The target was a DUF6751 family protein from Oscillospiraceae.

Target sequence: MQLCREAITYYRLDESDRIIEAIPLRGSWFAKSVSGLTDKGLAFAQVVECRIPVENAPDGFAPRAGDMLLRGAPPADAQTAAALKRAHGAATVKAVRDNRRTVLAPHWKLEVV

Starting minibinder sequence: QYYNPEYEFMYRMAQNGPASISELMLMLAIVEEDEDEEDESEDQRRFRRFLKRLIRRQLRRLLRRA

Predicted complex (target, then binder):
Amino acid sequence: MQLCREAITYYRLDESDRIIEAIPLRGSWFAKSVSGLTDKGLAFAQVVECRIPVENAPDGFAPRAGDMLLRGAPPADAQTAAALKRAHGAATVKAVRDNRRTVLAPHWKLEVV
Amino acid sequence: QYYNPEYEFMYRMAQNGPASISELMLMLAIVEEDEDEEDESEDQRRFRRFLKRLIRRQLRRLLRRA
């Protein structure tokens, strides 16, 4: 049982949602349920939070909303962002928190859906 | 939102080990980041404070042995 040692693949996308780069990383992957009111009453949704220690990322790593994350290594049979989402459960980065200023353990926190 | 699976994972690492110094430092950073959150229930805050104390205790133990 180890923290931030899980395989994660970060996919950088261009403006046409083509995969420019696939970056294998080690990080954490935690899914949690969040609730909110909708026009049909109380609803629950899954939000995934991922943390990537700076030491596990290549120099110049700069995650952005709109890119994608996949839990695990990059699959050999998926060539498009859409295929990754439909066939492998890849999630879209919704928010990026830059926690590189923390002294103890600089890292990126990503929220994906 | 009832529970935090990240906190439960960290509790298991800190309580049942072994967690390395680097892992404990990351856990402490995560817990300290959450101290700035404004929408936290009393039960969540109490558990976070308990977890922080446990992590600090385990860090002290490992640092004395080093």
């Amino acid at each position: 049982m180890q923290l931030c040692r899980e395989a994660i693949t970060y996919y950088r996308l261009d403006e046409s949602d083509r995969i420019i780069e696939a970056i294998p990383l080690r990080g954490s992957w935690f899914a949690k349920s969040v609730s909110g009111l909708t026009d049909k009453g109380l609803a629950f949704a899954q939000v995934v939070e991922c943390r990537i220690p700076v030491e596990n990322a290549p120099d110049g790593f700069a995650p952005r909303a709109g890119d994608m994350l996949l839990r695990g290594a990059p699959p050999a049979d998926a060539q498009t962002a859409a295929a990754l989402k439909r066939a492998h459960g890849a999630a879209t980065v919704k928010a990026v928190r830059d926690n590189r200023r923390t002294v103890l353990a600089p890292h990126w926190k990503l929220e994906v859906v | 939102q009832y529970y935090n699976p990240e906190y439960e994972f960290m509790y298991r690492m800190a309580q049942n080990g072994p967690a390395s110094i680097s892992e404990l430092m990351l856990m402490l950073a995560i817990v300290e980041e959450d101290e700035d959150e404004e929408d936290e229930s009393e039960d969540q805050r109490r558990f976070r404070r308990f977890l922080k104390r446990l992590i600090r205790r385990q860090l002290r133990r490992l640092l004395r042995r080093a």

Every structure and binding outcome below is a prediction from a modelled interface, not a measurement.

## Mutant 1: Met25 and Ile30

The binder's second helix received arginine in place of Met25 and serine in place of Ile30. Met25 had only grazed target Leu104 and Ala105, while Ile30 lay against target Arg51. With both mutations in place, the binder was predicted to far outperform the starting design, and it became the baseline.

Arg25 rested on Leu104, and Ser30 hydrogen-bonded to Arg51. Binder Leu26, Met27 and Ala29 gained contacts with target His107, Leu3 and Leu104 respectively, although binder Glu33 lost its bonds to target Arg51 and Asn99. A small polar residue beside Arg51 may have let the helix settle closer, but neither mutation was tested alone.

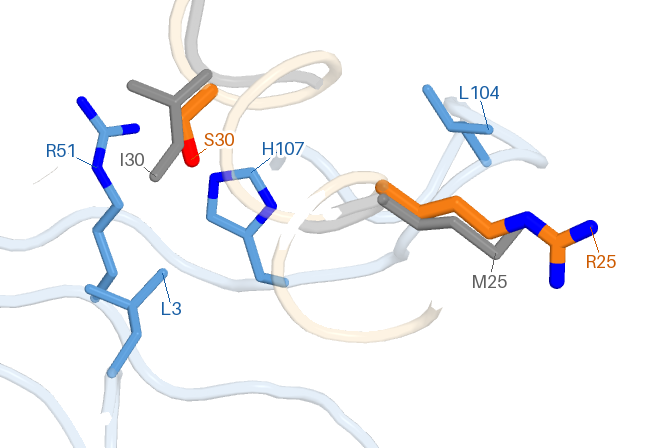
Serine in place of Ile30 and arginine in place of Met25, with old side chains gray, new ones orange, and target Leu3, Arg51, Leu104 and His107 blue. Here and below, any dashes link polar atoms that lie close in one sampled model; some don't hold up in repeat predictions, and the text doesn't count them.

## Mutant 2: Glu6 and Leu26

This mutant had tyrosine in place of Glu6 and aspartate in place of Leu26. Glu6, on the first helix, had touched target Phe30 and formed a salt bridge with Arg51; Leu26 had nestled among target Leu3, Cys4, Ala105 and His107. The variant was a far weaker predicted binder than the baseline.

It could not be placed reliably on the target. Losing the salt bridge and pushing a charge into a largely nonpolar patch were both plausible causes.

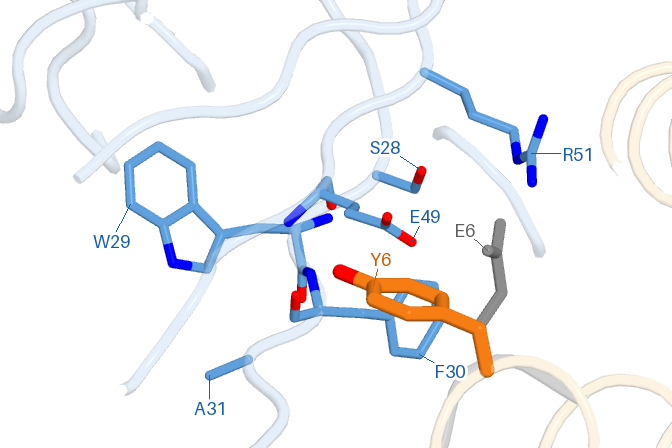
Tyrosine in place of Glu6, overlaid on the earlier design's pose near target Phe30, Glu49 and Arg51.

## Mutant 3: Glu33

The sole mutation was aspartate in place of Glu33, a second-helix residue that had touched target Asn99 and Thr102 and made a backbone hydrogen bond with Arg97. In the model, the binder appeared to underperform the baseline.

Asp33 gained salt bridges with target Arg51 and Arg97 but left Thr102, and binder Phe9 lost contact with target Gln2. The contacts did not clearly explain the decline, and extra salt bridges were evidently no guarantee of improvement.

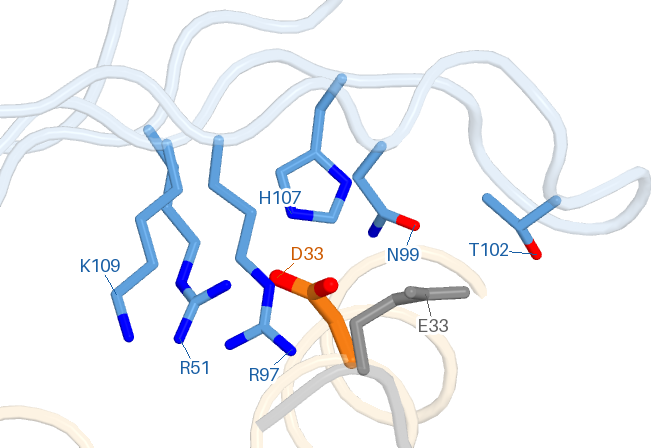
Aspartate in place of Glu33, with target Arg51, Arg97, Asn99 and Thr102.

## Mutant 4: Glu6 and Glu37

Aspartate in place of Glu6 was paired with valine in place of Glu37. Glu6 had formed a salt bridge with target Arg51, and Glu37, late in the second helix, with target Arg97 and Lys109. With these mutations, the binder was predicted to fall far short of the baseline.

No dependable binding arrangement emerged. Aspartate kept the charge but may have lacked the reach, while valine could not pair with basic residues at all.

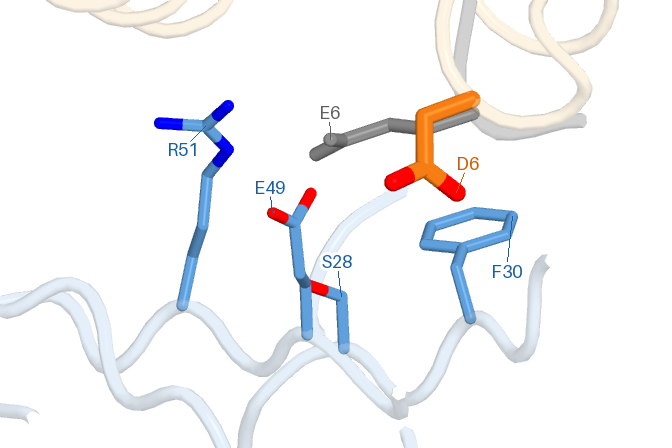
Aspartate in place of Glu6, overlaid on the earlier design's pose near target Phe30, Glu49 and Arg51.

## Mutant 5: Phe9 and Arg25

The binder took arginine in place of Phe9 and proline in place of Arg25. Phe9, on the first helix, had covered target Met1, Gln2, Leu3 and Phe30, and Arg25 had leaned on target Leu104. This variant was computed to bind far more weakly than the baseline.

Its position on the target was uncertain. Proline may have disrupted the second helix, or Arg9 may have been unwelcome near an already basic site.

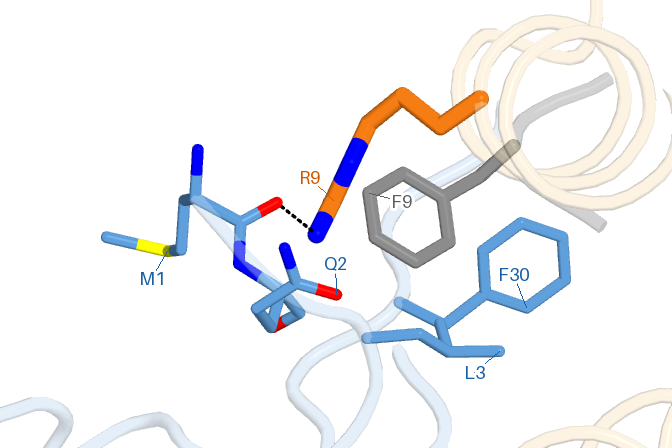
Arginine in place of Phe9, with target Met1, Gln2, Leu3 and Phe30.

## Mutant 6: Ser30

This mutant carried threonine in place of Ser30, which had touched and hydrogen-bonded to target Arg51. With threonine there, the modelled binder appeared to underperform the baseline by a wide margin.

The model gave no trustworthy contacts. Threonine keeps the hydroxyl and adds only a methyl group, so the result suggested a tight space. Like the original isoleucine, it branches next to the backbone, where extra bulk is hard to move aside.

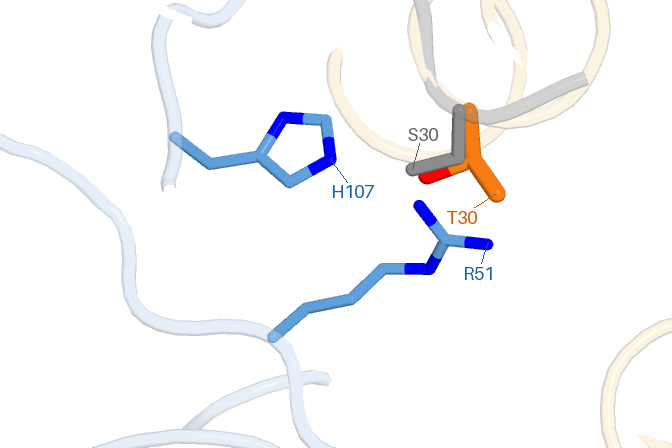
Threonine in place of Ser30, with target Arg51 and His107.

## Mutant 7: Pro5 and Phe9

The first helix received leucine in place of Pro5 and aspartate in place of Phe9. Pro5 had rested on target Lys32, and Phe9 on the target's first three residues and Phe30. With both in place, the binder was predicted to perform far below the baseline.

No convincing complex formed in the model. A short, charged aspartate may have left the nonpolar Leu3 and Phe30 uncovered, though Leu5 could also have been responsible.

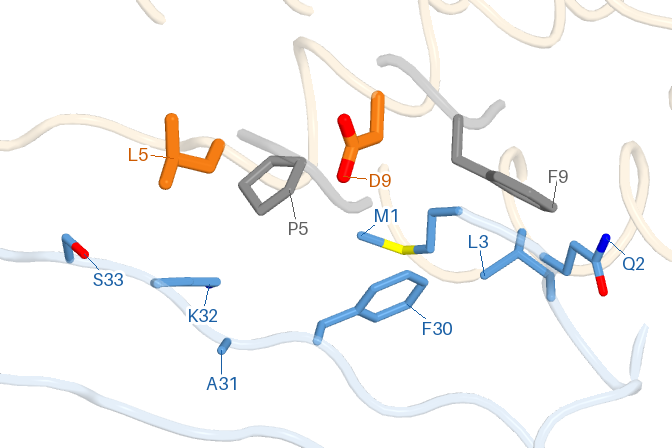
Aspartate in place of Phe9 and leucine in place of Pro5, with target Leu3, Phe30 and Lys32.

## Mutant 8: Met13 and Arg25

The mutations were phenylalanine in place of Met13 and isoleucine in place of Arg25. Met13, on the first helix, had lain along target Met1, Gln2 and Leu3, and Arg25 against target Leu104. The variant was a much weaker predicted binder than the baseline.

Its placement was unresolved. Both mutations exchanged a flexible side chain for a stiffer one, which may have fitted these target loops poorly.

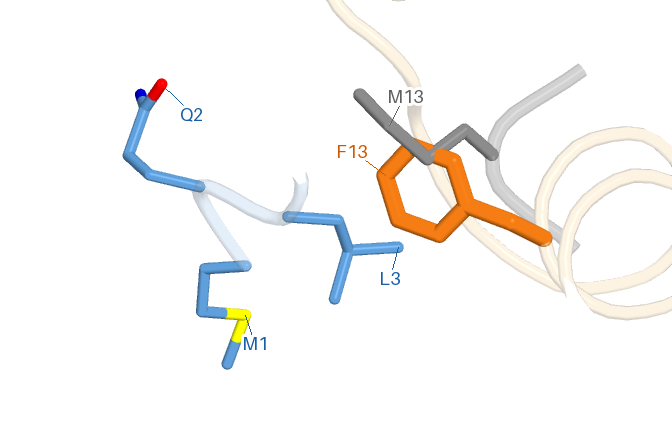
Phenylalanine in place of Met13, with target Met1, Gln2 and Leu3.

## Mutant 9: Glu37

The binder had aspartate in place of Glu37, whose salt bridges had reached target Arg97 and Lys109. With this mutation, it appeared to roughly match the baseline in predicted binding, and the baseline kept Glu37.

Asp37 held on to Arg97 but not Lys109, and binder Pro5 gained contact with target Phe30. The bridge from this position to Lys109 therefore seemed dispensable.

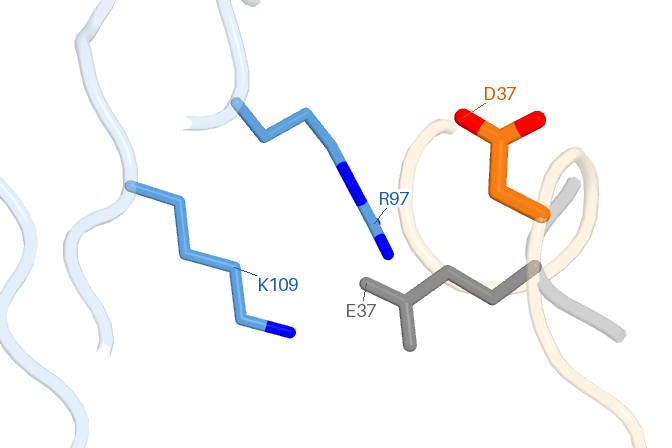
Aspartate in place of Glu37, with target Arg97 and Lys109.

## Mutant 10: Glu6

Phenylalanine in place of Glu6 was tested alone. Besides touching target Phe30 and pairing with Arg51, Glu6 had sat close to the like charge of target Glu49. With phenylalanine in place, the binder was predicted to trail the baseline badly.

The model found no reliable fit. The salt bridge to Arg51 probably mattered more than any repulsion from Glu49, although the ring may also have been too bulky.

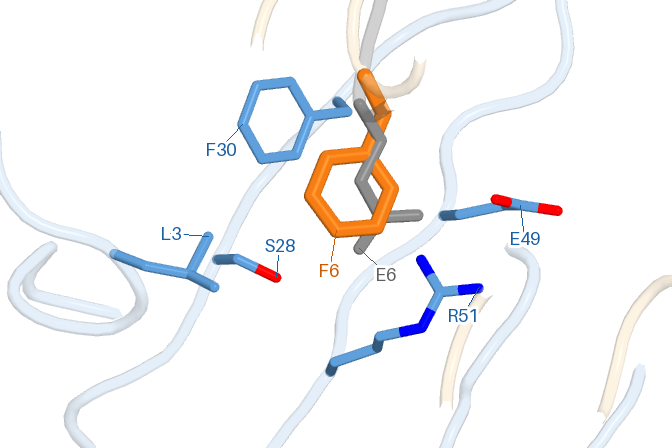
Phenylalanine in place of Glu6, with target Phe30, Glu49 and Arg51.

## Mutant 11: Glu32 and Glu33

The second helix took glutamine in place of Glu32 and arginine in place of Glu33. Glu32 had just brushed target Leu104, whereas Glu33 had met target Arg97, Asn99 and Thr102. This variant was expected to bind far more weakly than the baseline.

Its contacts could not be assigned with confidence. Repulsion between Arg33 and the target's nearby arginines was a likely cause, though the mutations were not separated.

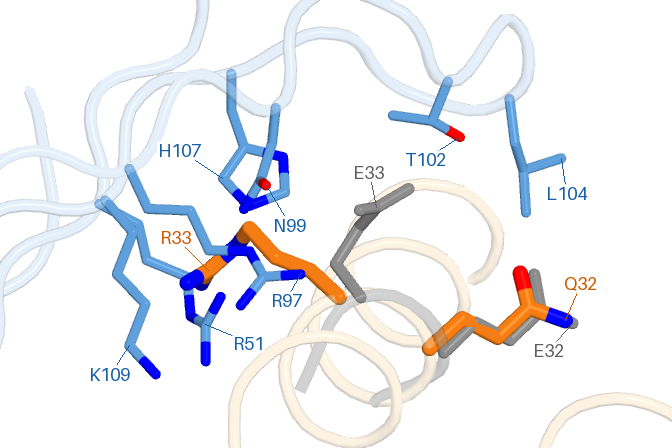
Arginine in place of Glu33 and glutamine in place of Glu32, overlaid on the earlier design's pose near target Arg51, Arg97 and Leu104.

## Mutant 12: Leu28 and Ser30

This mutant combined alanine in place of Leu28 with asparagine in place of Ser30. Leu28 had pressed against target Leu104, and Ser30 had hydrogen-bonded to target Arg51. In the prediction, the binder appeared to fall far behind the baseline.

It had no well-defined position on the target. Asparagine may have crowded Arg51, as threonine seemed to, and alanine offered Leu104 less nonpolar surface.

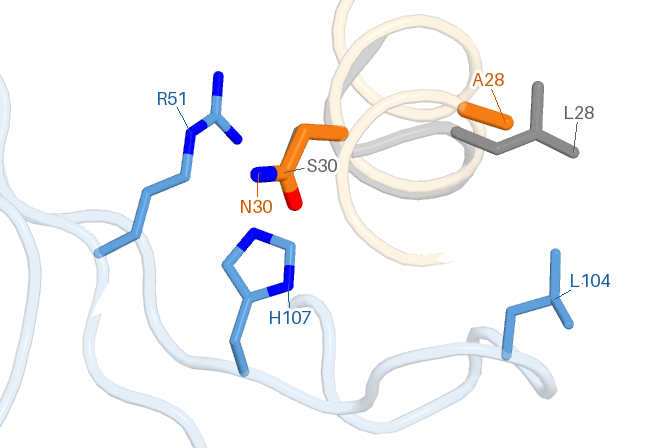
Asparagine in place of Ser30 and alanine in place of Leu28, with target Arg51, Leu104 and His107.

## Mutant 13: Leu26 and Asp34

The second helix carried phenylalanine in place of Leu26 and leucine in place of Asp34. Leu26 had sat among target Leu3, Cys4, Ala105 and His107, and Asp34 had formed salt bridges with target Arg51 and Lys109. With these in place, the binder was computed to underperform the baseline heavily.

The modelled complex was too uncertain to interpret. The ring may have overfilled the space that leucine occupied, or the loss of an acid may have been costly.

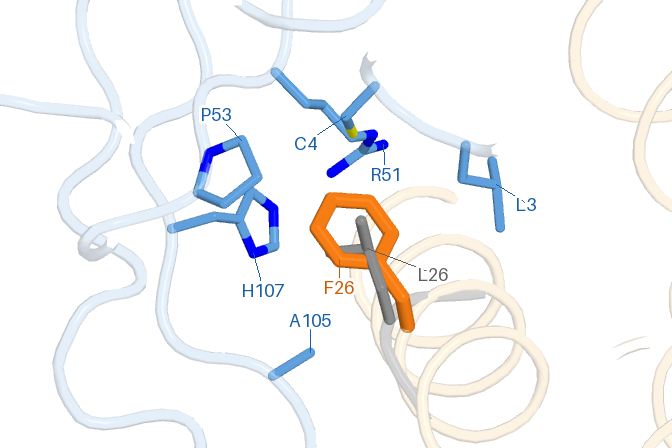
Phenylalanine in place of Leu26, with target Leu3, Cys4, Ala105 and His107.

## Mutant 14: Met10 and Glu23

The binder received tyrosine in place of Met10 on the first helix and aspartate in place of Glu23 on the second. Met10 had made no lasting target contact, and Glu23 had hydrogen-bonded to the backbone of target Leu3. The variant was a stronger predicted binder than the baseline and replaced it.

Tyr10 reached Leu3, while Asp23 lay against the target's first three residues and hydrogen-bonded to the backbone of both Gln2 and Leu3. Binder Pro18 and Ser22 also engaged this segment, as Phe9 and Met13 gave up some contact with it. A better hold on the target's N-terminus probably explained the gain, which could have come from either mutation.

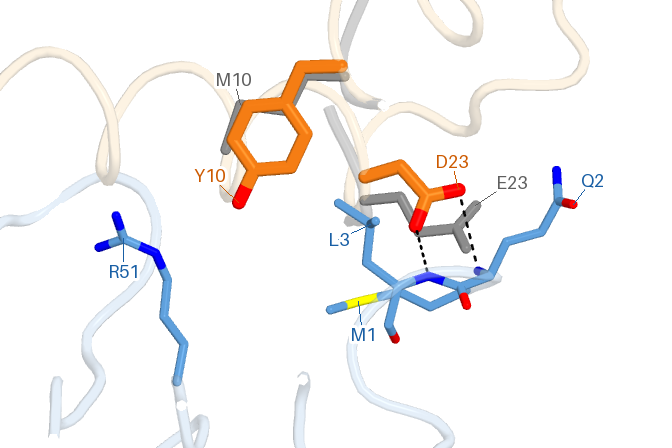
Aspartate in place of Glu23 and tyrosine in place of Met10, with target Met1, Gln2, Leu3 and Arg51.

## Mutant 15: Glu33 and Asp34

Arginine in place of Glu33 was combined with glutamine in place of Asp34. Glu33 had contacted target Arg97, Asn99 and Thr102, and Asp34 had paired with target Arg51 and Lys109. The modelled binder appeared to be far weaker than the baseline.

No credible placement was found. Reversing one charge and removing its neighbour probably spoiled the match with the target's basic patch.

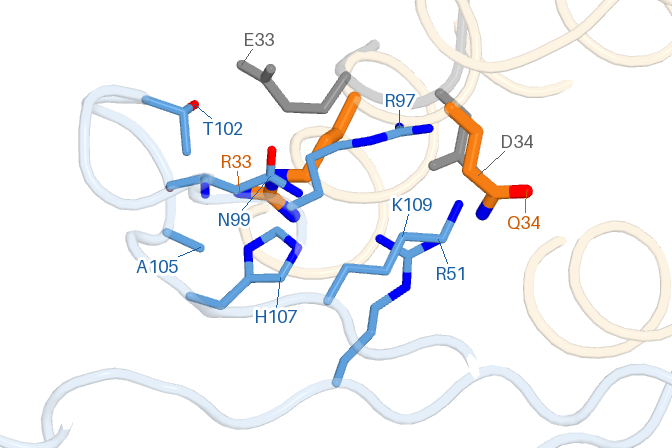
Arginine in place of Glu33 and glutamine in place of Asp34, overlaid on the earlier design's pose near target Arg51, Arg97 and Lys109.

## Mutant 16: Phe9

The only mutation was glutamate in place of Phe9, which by then touched target Leu3 and Phe30. With glutamate in place, the binder was predicted to outperform the baseline, and the mutation was carried forward.

Glu9 touched only Phe30. Farther off, binder Glu38 gained salt bridges with target Arg97 and Lys109, while binder Glu37 lost its bridge to Arg97. Extra negative charge may have suited the basic site. Unlike the earlier Asp9, Glu9 had a longer chain, came without Leu5, and had Tyr10 to cover Leu3, any of which might explain the difference.

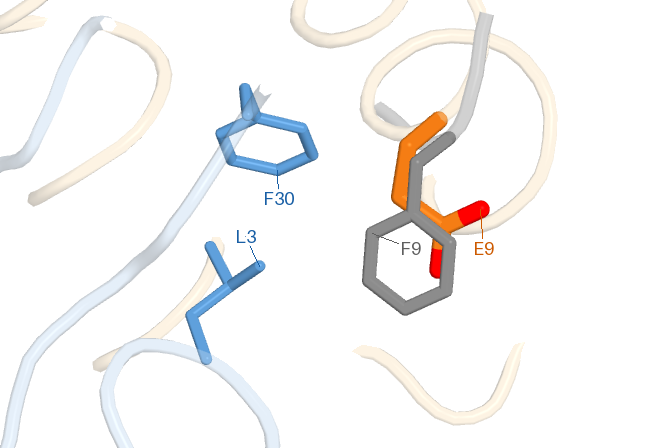
Glutamate in place of Phe9, with target Leu3 and Phe30.

## Mutant 17: Asp23 and Leu28

This mutant had phenylalanine in place of Asp23 and tyrosine in place of Leu28. Asp23 had held the backbone of target Gln2 and Leu3, and Leu28 had touched target Leu104. The variant was predicted to bind far more weakly than the baseline.

Phe23 touched only Leu3 and made no hydrogen bonds. Tyr28 still met Leu104, but binder Ala29 no longer did, and binder Ser22 and Leu26 lost target Met1. A loosened hold on the N-terminus was a likely cause, though the bulk of Tyr28 may have contributed.

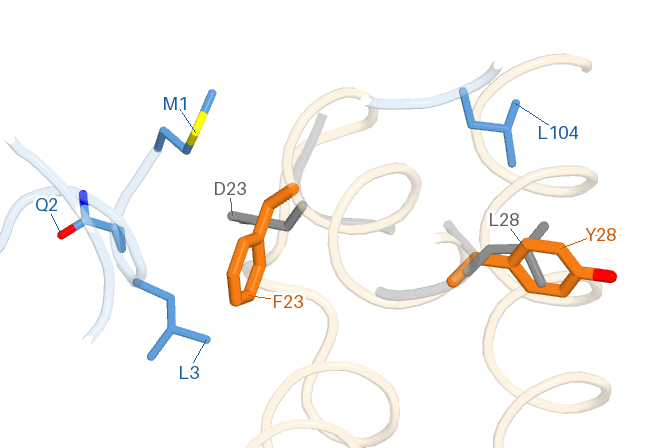
Phenylalanine in place of Asp23 and tyrosine in place of Leu28, with target Met1, Gln2, Leu3 and Leu104.

## Mutant 18: Asp23 and Glu37

The binder took alanine in place of Asp23 and leucine in place of Glu37. Asp23 had hydrogen-bonded to the target's N-terminal backbone, while Glu37 had touched target Arg97 and paired with Arg101. With both mutations, the binder appeared to underperform the baseline in the model.

Ala23 touched target Gln2 and Leu3 without hydrogen bonds, and Leu37 found no stable partner. Binder Asp34 also lost a salt bridge to Arg97. New backbone hydrogen bonds from binder Pro18 and Ser20 to target Met1 apparently did not make up for these losses.

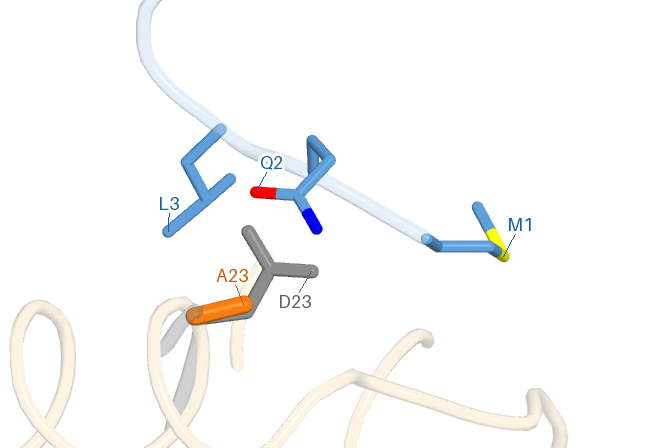
Alanine in place of Asp23, with target Met1, Gln2 and Leu3.

## Mutant 19: Ala29 and Glu37

The mutations were tryptophan in place of Ala29 and aspartate in place of Glu37. Ala29 had sat against target Leu104, and Glu37 had reached target Arg97 and Arg101. With the pair in place, the binder was predicted to fall far below the baseline.

Trp29 met target Asn99, Thr102 and His107 instead, and Asp37 made no persistent contact. Binder Leu28 lost Leu104, and binder Glu6 and Ser30 no longer nestled against target Arg51. Despite some new contacts, the large ring probably shifted the helix. Asp37 alone had been neutral, although on an earlier baseline.

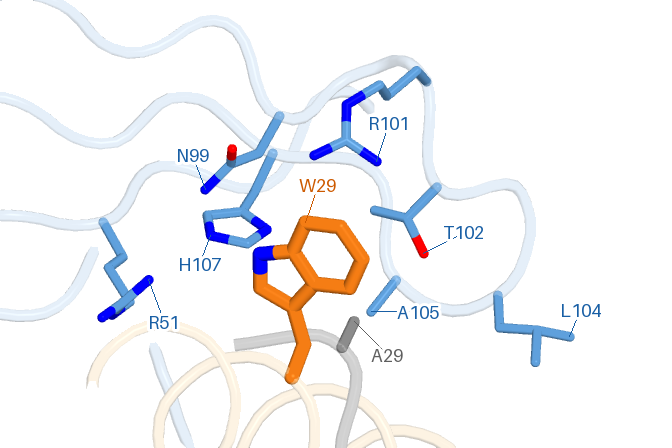
Tryptophan in place of Ala29, with target Asn99, Thr102, Leu104 and His107.

## The design and the target's preferences

The best design was mutant 16, predicted to bind far better than the start through a confidently modelled interface. It had acquired Glu9, Tyr10, Asp23, Arg25 and Ser30.

Final sequence: QYYNPEYEEYYRMAQNGPASISDLRLMLASVEEDEDEEDESEDQRRFRRFLKRLIRRQLRRLLRRA

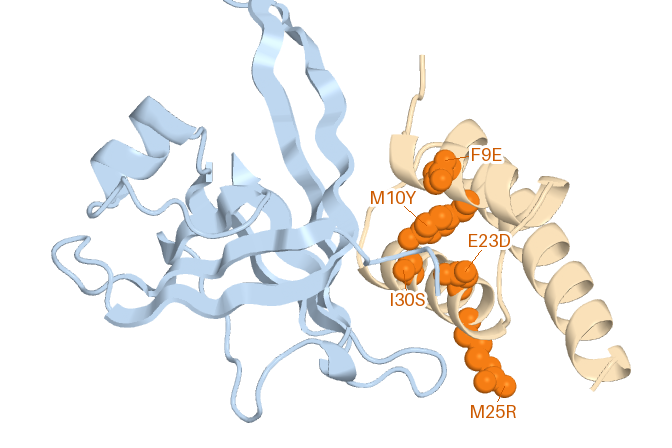
The whole final complex, with the target pale blue, the binder pale orange, and side chains that differ from the start as orange spheres.

The predictions favored a close-fitting centre, with binder Leu26 among target Leu3, Cys4, Ala105 and His107, and small residues at binder positions 29 and 30: alanine against target Leu104 and serine hydrogen-bonded to target Arg51. Binder Arg25 and Leu28 also flanked Leu104. At the target's N-terminus, the favored design used Asp23 to accept backbone hydrogen bonds, and Tyr10, Met13 and Met27 to cover Leu3.

Around that centre, the predictions favored acids on the binder: Glu6 reaching target Arg51, Glu9 beside target Phe30, and Glu33, Asp34, Glu37 and Glu38 facing the target's Arg51, Arg97, Arg101 and Lys109. They disfavored replacing Glu6, enlarging Ser30 and shortening Glu33. On the less certain evidence of paired mutations, they also argued against large rings at binder positions 23, 26 and 29, charge at 26, proline at 25, and positive charge facing the target's basic patch.